User: A leucine on a helix of the ApaG domain of human F-box only protein 3 draws a cluster of my nanobody's side chains around it.

The target is: VATTGDITVSVSTSFLPELSSVHPPHYFFTYRIRIEMSKDALPEKACQLDSRYWRITNAKGDVEEVQGPGVVGEFPIISPGRVYEYTSCTTFSTTSGYMEGYYTFHFLYFKDKIFNVAIPRFHMACPTFRV

The starting nanobody is: QVQLVESGGGLVQPGGSLRLSCAASGFTDERLRIALMGWFRQAPGQGLEAVAAIRDDGSKTYYADSVKGRFTISRDNSKNTLYLQMNSLRAEDTAVYYCAAFVRAPGSTNLLDAYWGQGTLVTVSS

Predicted starting complex, target first:
Amino acid sequence: VATTGDITVSVSTSFLPELSSVHPPHYFFTYRIRIEMSKDALPEKACQLDSRYWRITNAKGDVEEVQGPGVVGEFPIISPGRVYEYTSCTTFSTTSGYMEGYYTFHFLYFKDKIFNVAIPRFHMACPTFRV
Amino acid sequence: QVQLVESGGGLVQPGGSLRLSCAASGFTDERLRIALMGWFRQAPGQGLEAVAAIRDDGSKTYYADSVKGRFTISRDNSKNTLYLQMNSLRAEDTAVYYCAAFVRAPGSTNLLDAYWGQGTLVTVSS
């Protein structure tokens, strides 16, 4: 969970063993993002998501950076008391890794004013399975 | 230009069957690799639920517990089409069903970009 101004970003993750493989190593994870603005925020704080930036690190320390428009093909508007959630996927060639980044927003009533909202680092790991 | 178009929705009685199709087009860049395709659904007043998914080579599948044994996901790579065979339908299966393709983001080996269809309505009612 990370809060930037009036906006809070929460992340949950799941490992998908049914879709993953060891040979070749492809470990699939989902993450669910919740973006919400405080109900106490002033109405002029309403904003629209423009882009996301991701920094993705696997267990070997390999780093990838991704910049792109919107999230899941959408550009959500976030206003006081609103919650926006979406689910997406990532893969790793290692049994664990983590992601972090930020969203870039603009204010609806001041469209030339932009700001970034932090995405907290979240870890994904394949559970150890022993019988 | 990547497009996903669903079809096959409609009204069906409980216990009935439907087969959903998702035609994928615009995947012409050979570096643009689909890692996973799947079906998601959203019932009125509910969040989006993953229903079934299949790896690009067909080797691995996922099913939500609520649909295991009743639904079957499949792909026809020659037609670039994803299917969902829905049997023994129940009222709680009523939802808009979305096709999704998860494609490796340009310049990344890890992140998947999602491409979504417009949705097709399935109504299970007597």

How do they meet?

Advisor: The structures and binding changes here are all computed, with none confirmed by measurement. Numbering is sequential along each chain, not by an antibody scheme.

That leucine, target Leu19, touches binder Leu36 in CDR1 and Ala53, Arg55, Lys60 and Tyr62 in CDR2. CDR3 lies against the target's strands, where binder Asn110 hydrogen-bonds to target Glu64, Thr90 and Thr91, and binder Leu111 rests on target Trp54, Ile56 and Val66.

User: Does L36Y/D113Q/A114W in the nanobody impair binding?

Advisor: No, predicted binding is left intact. Binder Tyr36 gains a hydrogen bond to the backbone of target Leu19, but binder Arg55 loses its own. Binder Gln113 gives up the salt bridge to target Arg52, and Trp114 finds no steady partner. Gains and losses may cancel, and the start remains the working design.

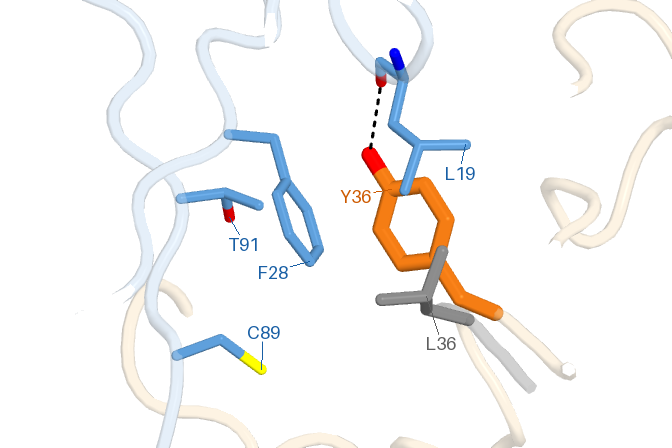
L36Y beside target Leu19 and Phe28, with the old side chain gray, the new one orange and target residues blue. These views use one predicted model apiece and draw its polar contacts as dashes; the description keeps to bonds found in a majority of the models.

User: Is L36V/A53M/K60V a help, a hindrance or neither?

Advisor: A predicted hindrance, so it is dropped. All three original side chains touch target Leu19, and changing them together may spoil that fit, but the new complex is too uncertain to interpret.

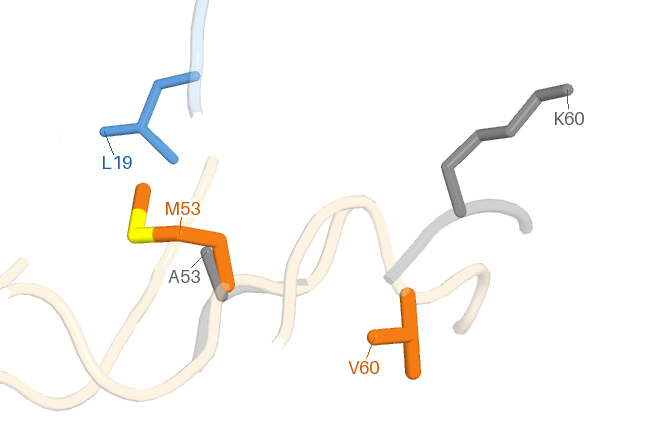
K60V and A53M near target Leu19, with the old binder laid onto the new pose.

User: Does T61V/Y62L weaken or strengthen the grip?

Advisor: Neither, the modelled grip is essentially unchanged. Binder Val61 makes no steady contact, while Leu62 keeps target Leu19 but leaves target Glu18. Binder Phe40 and Ala50 pick up those two residues, perhaps compensating. Neither mutation is kept.

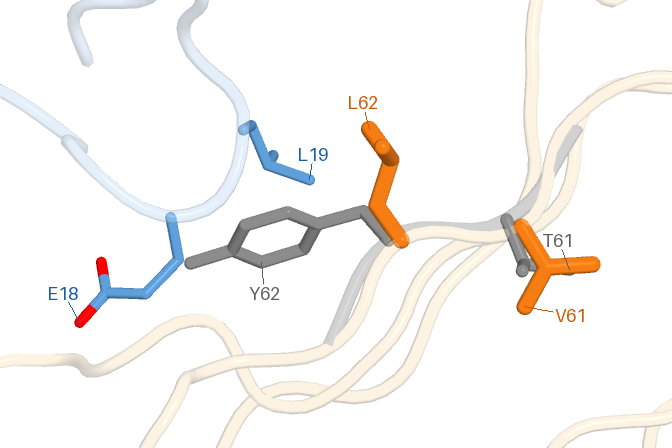
Y62L and T61V near target Glu18 and Leu19, with the old binder laid onto the new pose.

User: If R55K/T109R/N110I were the only difference from the working design, would binding remain the same?

Advisor: Yes, it is expected to stay about level, and the set is not adopted. Binder Lys55 loses arginine's hydrogen bond to target Leu19. Binder positions 109 and 110 lose their side-chain bonds to target Glu64, but Ile110 packs there and retains backbone bonds to target Thr90 and Thr91.

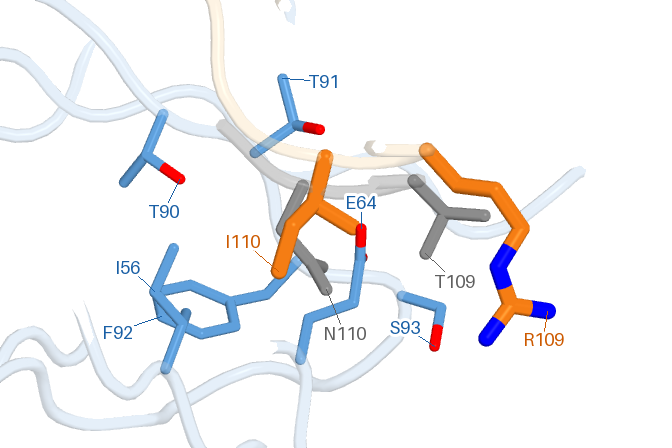
N110I and T109R beside target Ile56, Glu64 and Thr91.

User: Does L36M/T109N impair binding?

Advisor: No, computed binding holds steady. The longer binder Met36 reaches target Phe28 as well as Leu19, while binder Asn109 holds target Glu64 through its backbone alone. The working design stands.

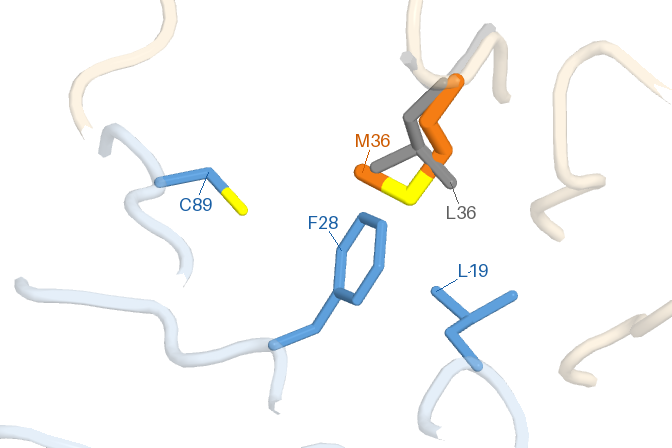
L36M beside target Leu19 and Phe28.

User: What is your verdict on A35I/N110L?

Advisor: Neither help nor hindrance in the prediction, so it is left behind. Binder Ile35 gains contact with target Phe28. Binder Leu110 exchanges a side-chain hydrogen bond for packing against target Glu64 and Phe92, keeping its backbone bonds.

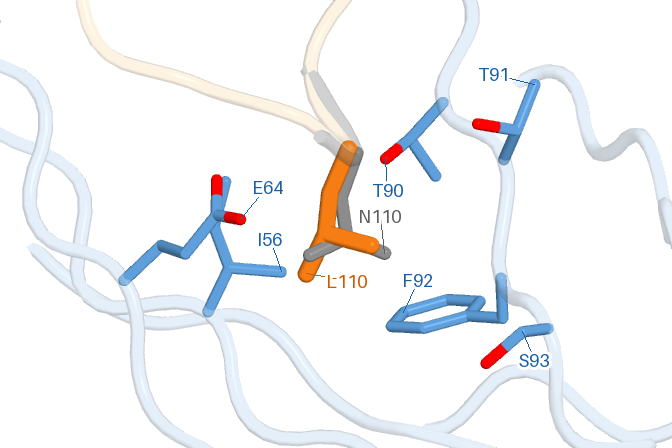
N110L among target Ile56, Glu64 and Phe92.

User: Does S108Y/L112Y/D113Q weaken or strengthen the grip?

Advisor: It greatly weakens the predicted grip and is discarded. The original residues hydrogen-bond to target Glu64, touch target Cys89 and pair with target Arg52, respectively. No reliable arrangement emerges for their replacements, so the cause is unresolved.

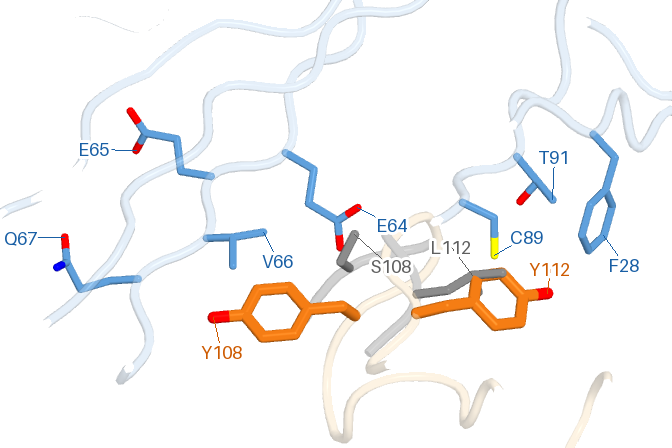
L112Y and S108Y near target Phe28, Glu64, Val66 and Cys89.

User: With only T61R/N110L/D113Y changed, would binding remain the same?

Advisor: No, it is predicted to decrease, so the working design stays. Binder Leu110 cannot make asparagine's side-chain bond to target Glu64, nor Tyr113 a salt bridge to target Arg52. Each loss is tolerated in an earlier round, and this model is too uncertain to assign blame.

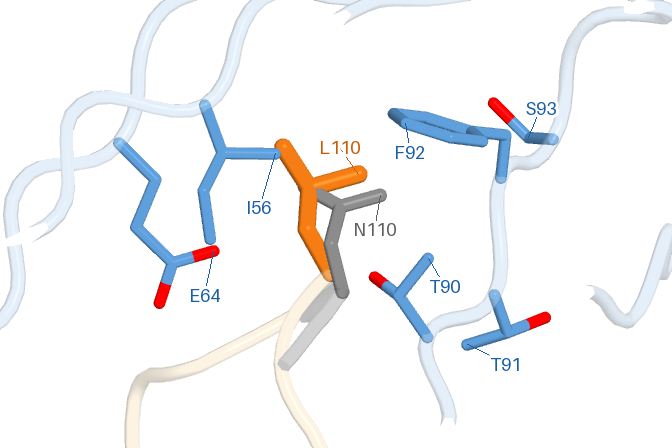
N110L near target Ile56, Glu64 and Thr91.

User: Does T61K/Y62I/S108Y impair binding?

Advisor: No, modelled binding is about the same. Binder Lys61 only grazes the helix, and Ile62 preserves contact with target Glu18 and Leu19. Binder Tyr108 trades a hydrogen bond for packing against target Glu64 and Val66. Nothing is carried forward.

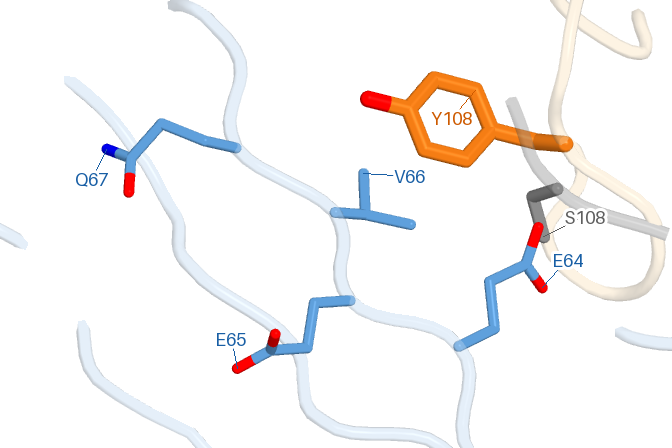
S108Y beside target Glu64 and Val66.

User: Is A35D/T109L/L112F a help or a hindrance?

Advisor: A hindrance by prediction, and it is set aside. Binder Phe112 spreads over target Phe28, Cys89 and Thr91, but binder Asp35 has no steady partner and Leu109 loses a side-chain bond to target Glu64. Binder Arg55 and Lys60 also lose interactions with target Leu19, which may outweigh the gain.

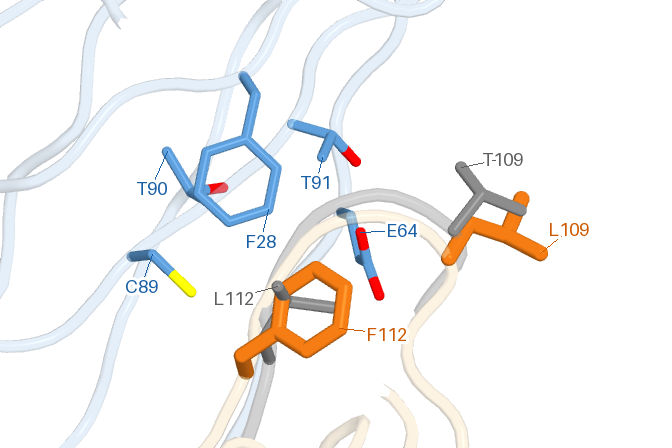
L112F and T109L near target Phe28, Glu64 and Cys89.

User: Does R55L/K60F loosen or tighten the grip?

Advisor: Neither, as computed, so it is not kept. Binder Leu55 disengages, while Phe60 rests on target Leu19. The nanobody shifts, bringing its Phe102 against target Phe28 and breaking the bonds from its Thr109 to target Glu64.

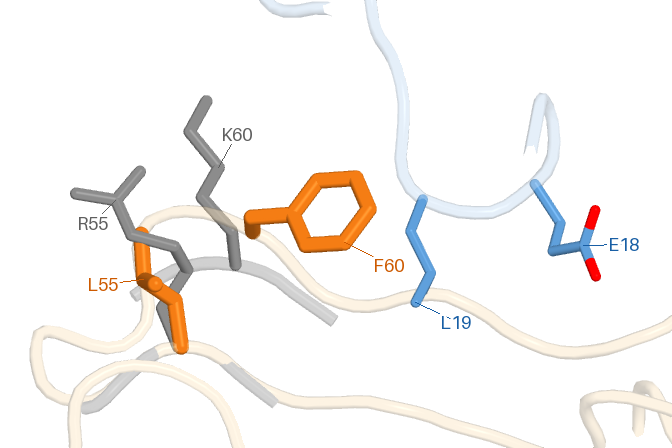
K60F and R55L near target Glu18 and Leu19, with the old binder laid onto the new pose.

User: If T109V/L112F were the only difference, would binding remain the same?

Advisor: Yes, roughly, according to the prediction. Binder Val109 lacks threonine's hydroxyl for bonding to target Glu64. Binder Phe112 adds packing against target Thr91 and backbone bonds to target Ser88 and Cys89. The start is still the working design.

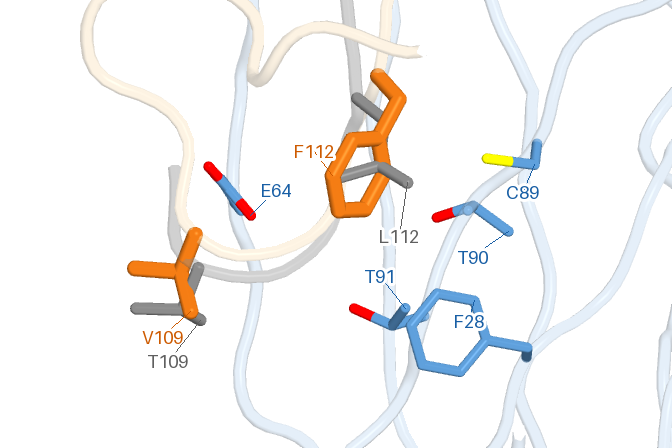
L112F and T109V near target Glu64, Cys89 and Thr91.

User: Does A35E/R55K impair binding?

Advisor: No, it improves predicted binding, and both mutations enter the working design. Neither binder Glu35 nor Lys55 has a steady contact, so arginine's hold on target Leu19 and Phe28 is gone, though binder Leu112 now reaches that phenylalanine. The contacts do not explain the gain, and neither mutation can be credited alone.

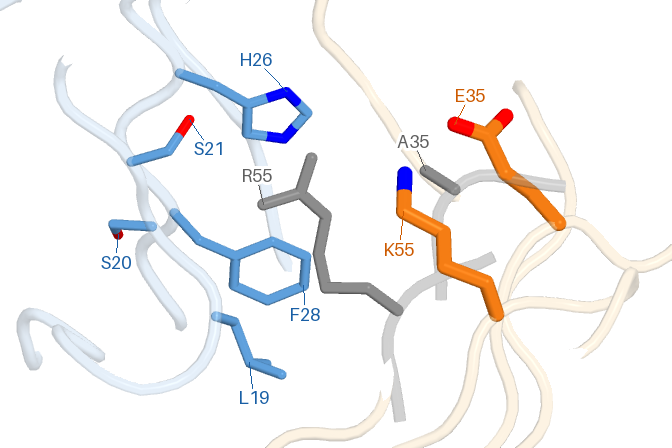
R55K and A35E near target Leu19 and Phe28.

User: What is your verdict on adding F102L/L112F?

Advisor: A predicted help, and both are carried forward. Binder Leu102 still touches target Cys89. Binder Phe112 keeps the packing and backbone bonds that leucine makes in the working design, and adds target Thr91. Since Phe112 brings no net gain in earlier rounds, it may need the smaller neighbour at 102 or the A35E/R55K background.

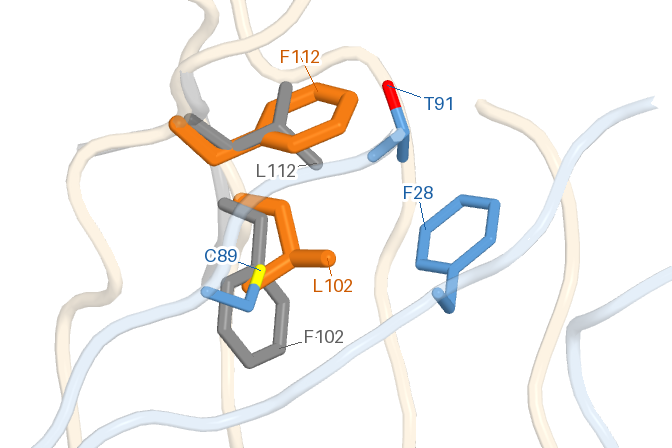
L112F and F102L beside target Phe28, Cys89 and Thr91.

User: Does E35A/N110Y weaken or strengthen the grip?

Advisor: It weakens the modelled grip and is dropped. Binder Tyr110 hydrogen-bonds to target Asn58 instead of Glu64, and binder Leu111 loses target Ile56, perhaps crowded by the ring. Undoing binder Glu35 could also matter, although neither residue at that position makes steady contact.

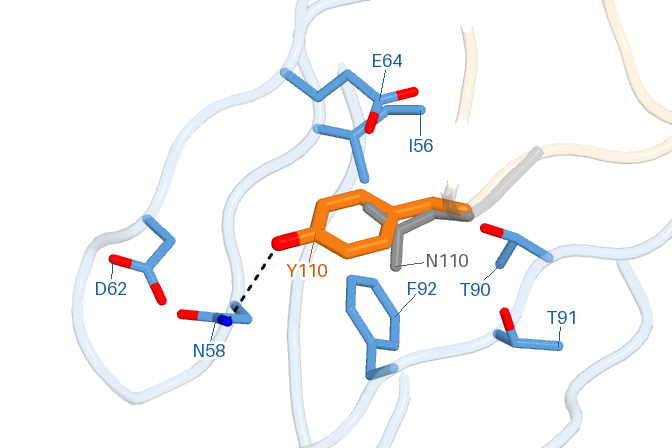
N110Y among target Ile56, Asn58 and Glu64.

User: With E30P/L102F as the only difference, would binding remain the same?

Advisor: No, it is expected to decrease, so the pair is not adopted. Binder position 30 stays out of contact. Restored binder Phe102 touches target Ser88 as well as Cys89, but binder Ala114 loses its backbone bond to that serine, and Tyr115 leaves target Val72. Rings at both 102 and 112 may fit poorly together.

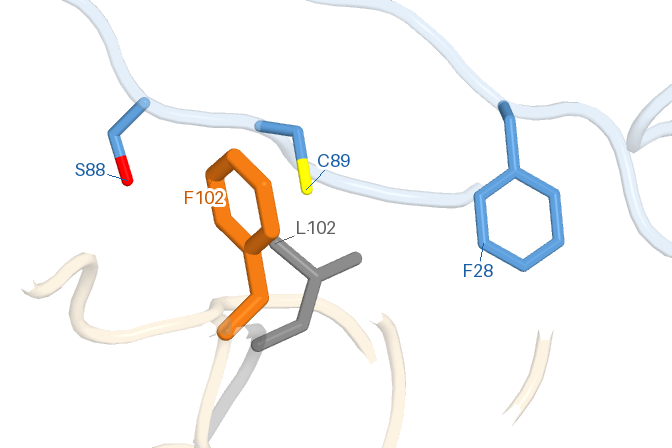
L102F beside target Phe28, Ser88 and Cys89.

User: Does E30P/A105V/T109K impair binding?

Advisor: No, computed binding improves, and all three join the working design. Binder Pro30 has no steady partner, and Val105, like alanine, only brushes target Arg52 and Val66. Binder Lys109 keeps just the backbone bond to target Glu64. Its positive charge might suit that acid, but the contacts leave the gain unexplained.

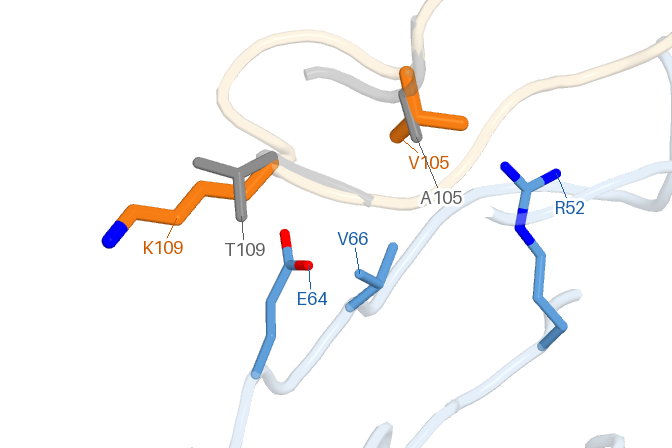
T109K and A105V near target Arg52, Glu64 and Val66.

User: Is S108V/K109H/N110Y a help, a hindrance or neither?

Advisor: A predicted hindrance, so it is discarded. Binder Val108 and Tyr110 both replace side-chain hydrogen bonds to target Glu64 with packing, and binder Leu111 loses target Trp54. A new bond from binder His109 to that glutamate apparently cannot compensate.

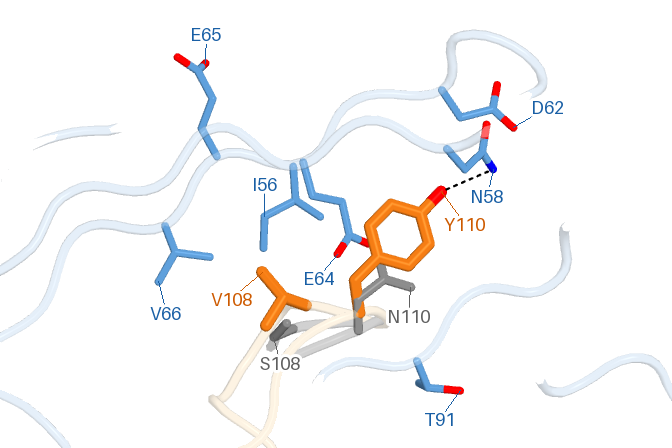
N110Y and S108V near target Asn58, Glu64 and Val66.

User: Does T28D/R31G weaken or strengthen the grip?

Advisor: Neither, the predicted grip is essentially unchanged. Both binder positions lack steady target contact before and after, which probably explains the indifference. The working design stands.

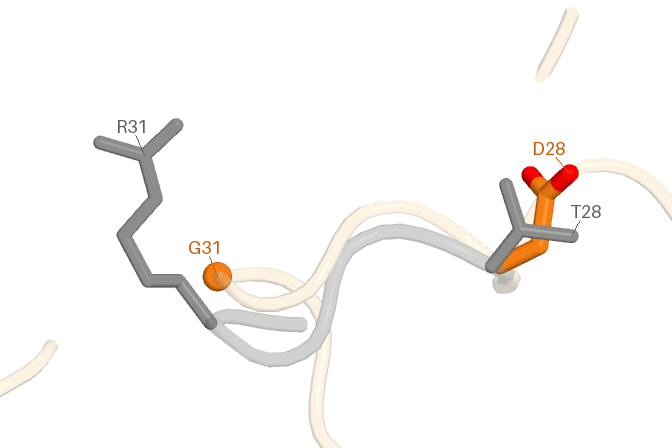
T28D and R31G, with no target residue close enough to draw.

User: Which design comes out best overall?

Advisor: The one carrying E30P/A35E/R55K/F102L/A105V/T109K/L112F. It is predicted to bind far better than the start, with moderate confidence in its modelled interface.

Its sequence is: QVQLVESGGGLVQPGGSLRLSCAASGFTDPRLRIELMGWFRQAPGQGLEAVAAIKDDGSKTYYADSVKGRFTISRDNSKNTLYLQMNSLRAEDTAVYYCAALVRVPGSKNLFDAYWGQGTLVTVSS

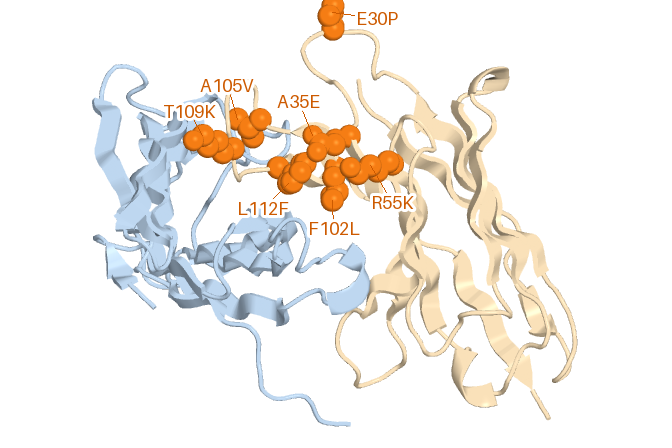
The whole final complex, with the target pale blue, the binder pale orange and side chains that differ from the start as orange spheres.

User: What does this target want from a binder?

Advisor: The predictions favor a CDR3 whose backbone, at positions 110, 112 and 114, hydrogen-bonds along target Ser88 to Thr91. Hydrophobic side chains accompany it: binder Leu111 against target Tyr31, Trp54, Ile56 and Val66, and binder Phe112 with the smaller Leu102 around target Cys89. On the helix, binder Leu36 and Tyr62 cover target Leu19, and other sizeable hydrophobic residues appear tolerated there.

The favored design also keeps small hydrogen-bonding residues, binder Ser108 and Asn110, at target Glu64, although leucine or isoleucine at 110 can be accommodated and 109 accepts varied side chains. Binder Asp113 pairs with target Arg52, a bridge lost without net cost in one round.

The predictions argue against tyrosine at binder 110, phenylalanine at both 102 and 112 in the improved design, L36V/A53M/K60V around the helix, and especially S108Y/L112Y/D113Q. Because every round combines mutations, these preferences for individual positions remain inferences.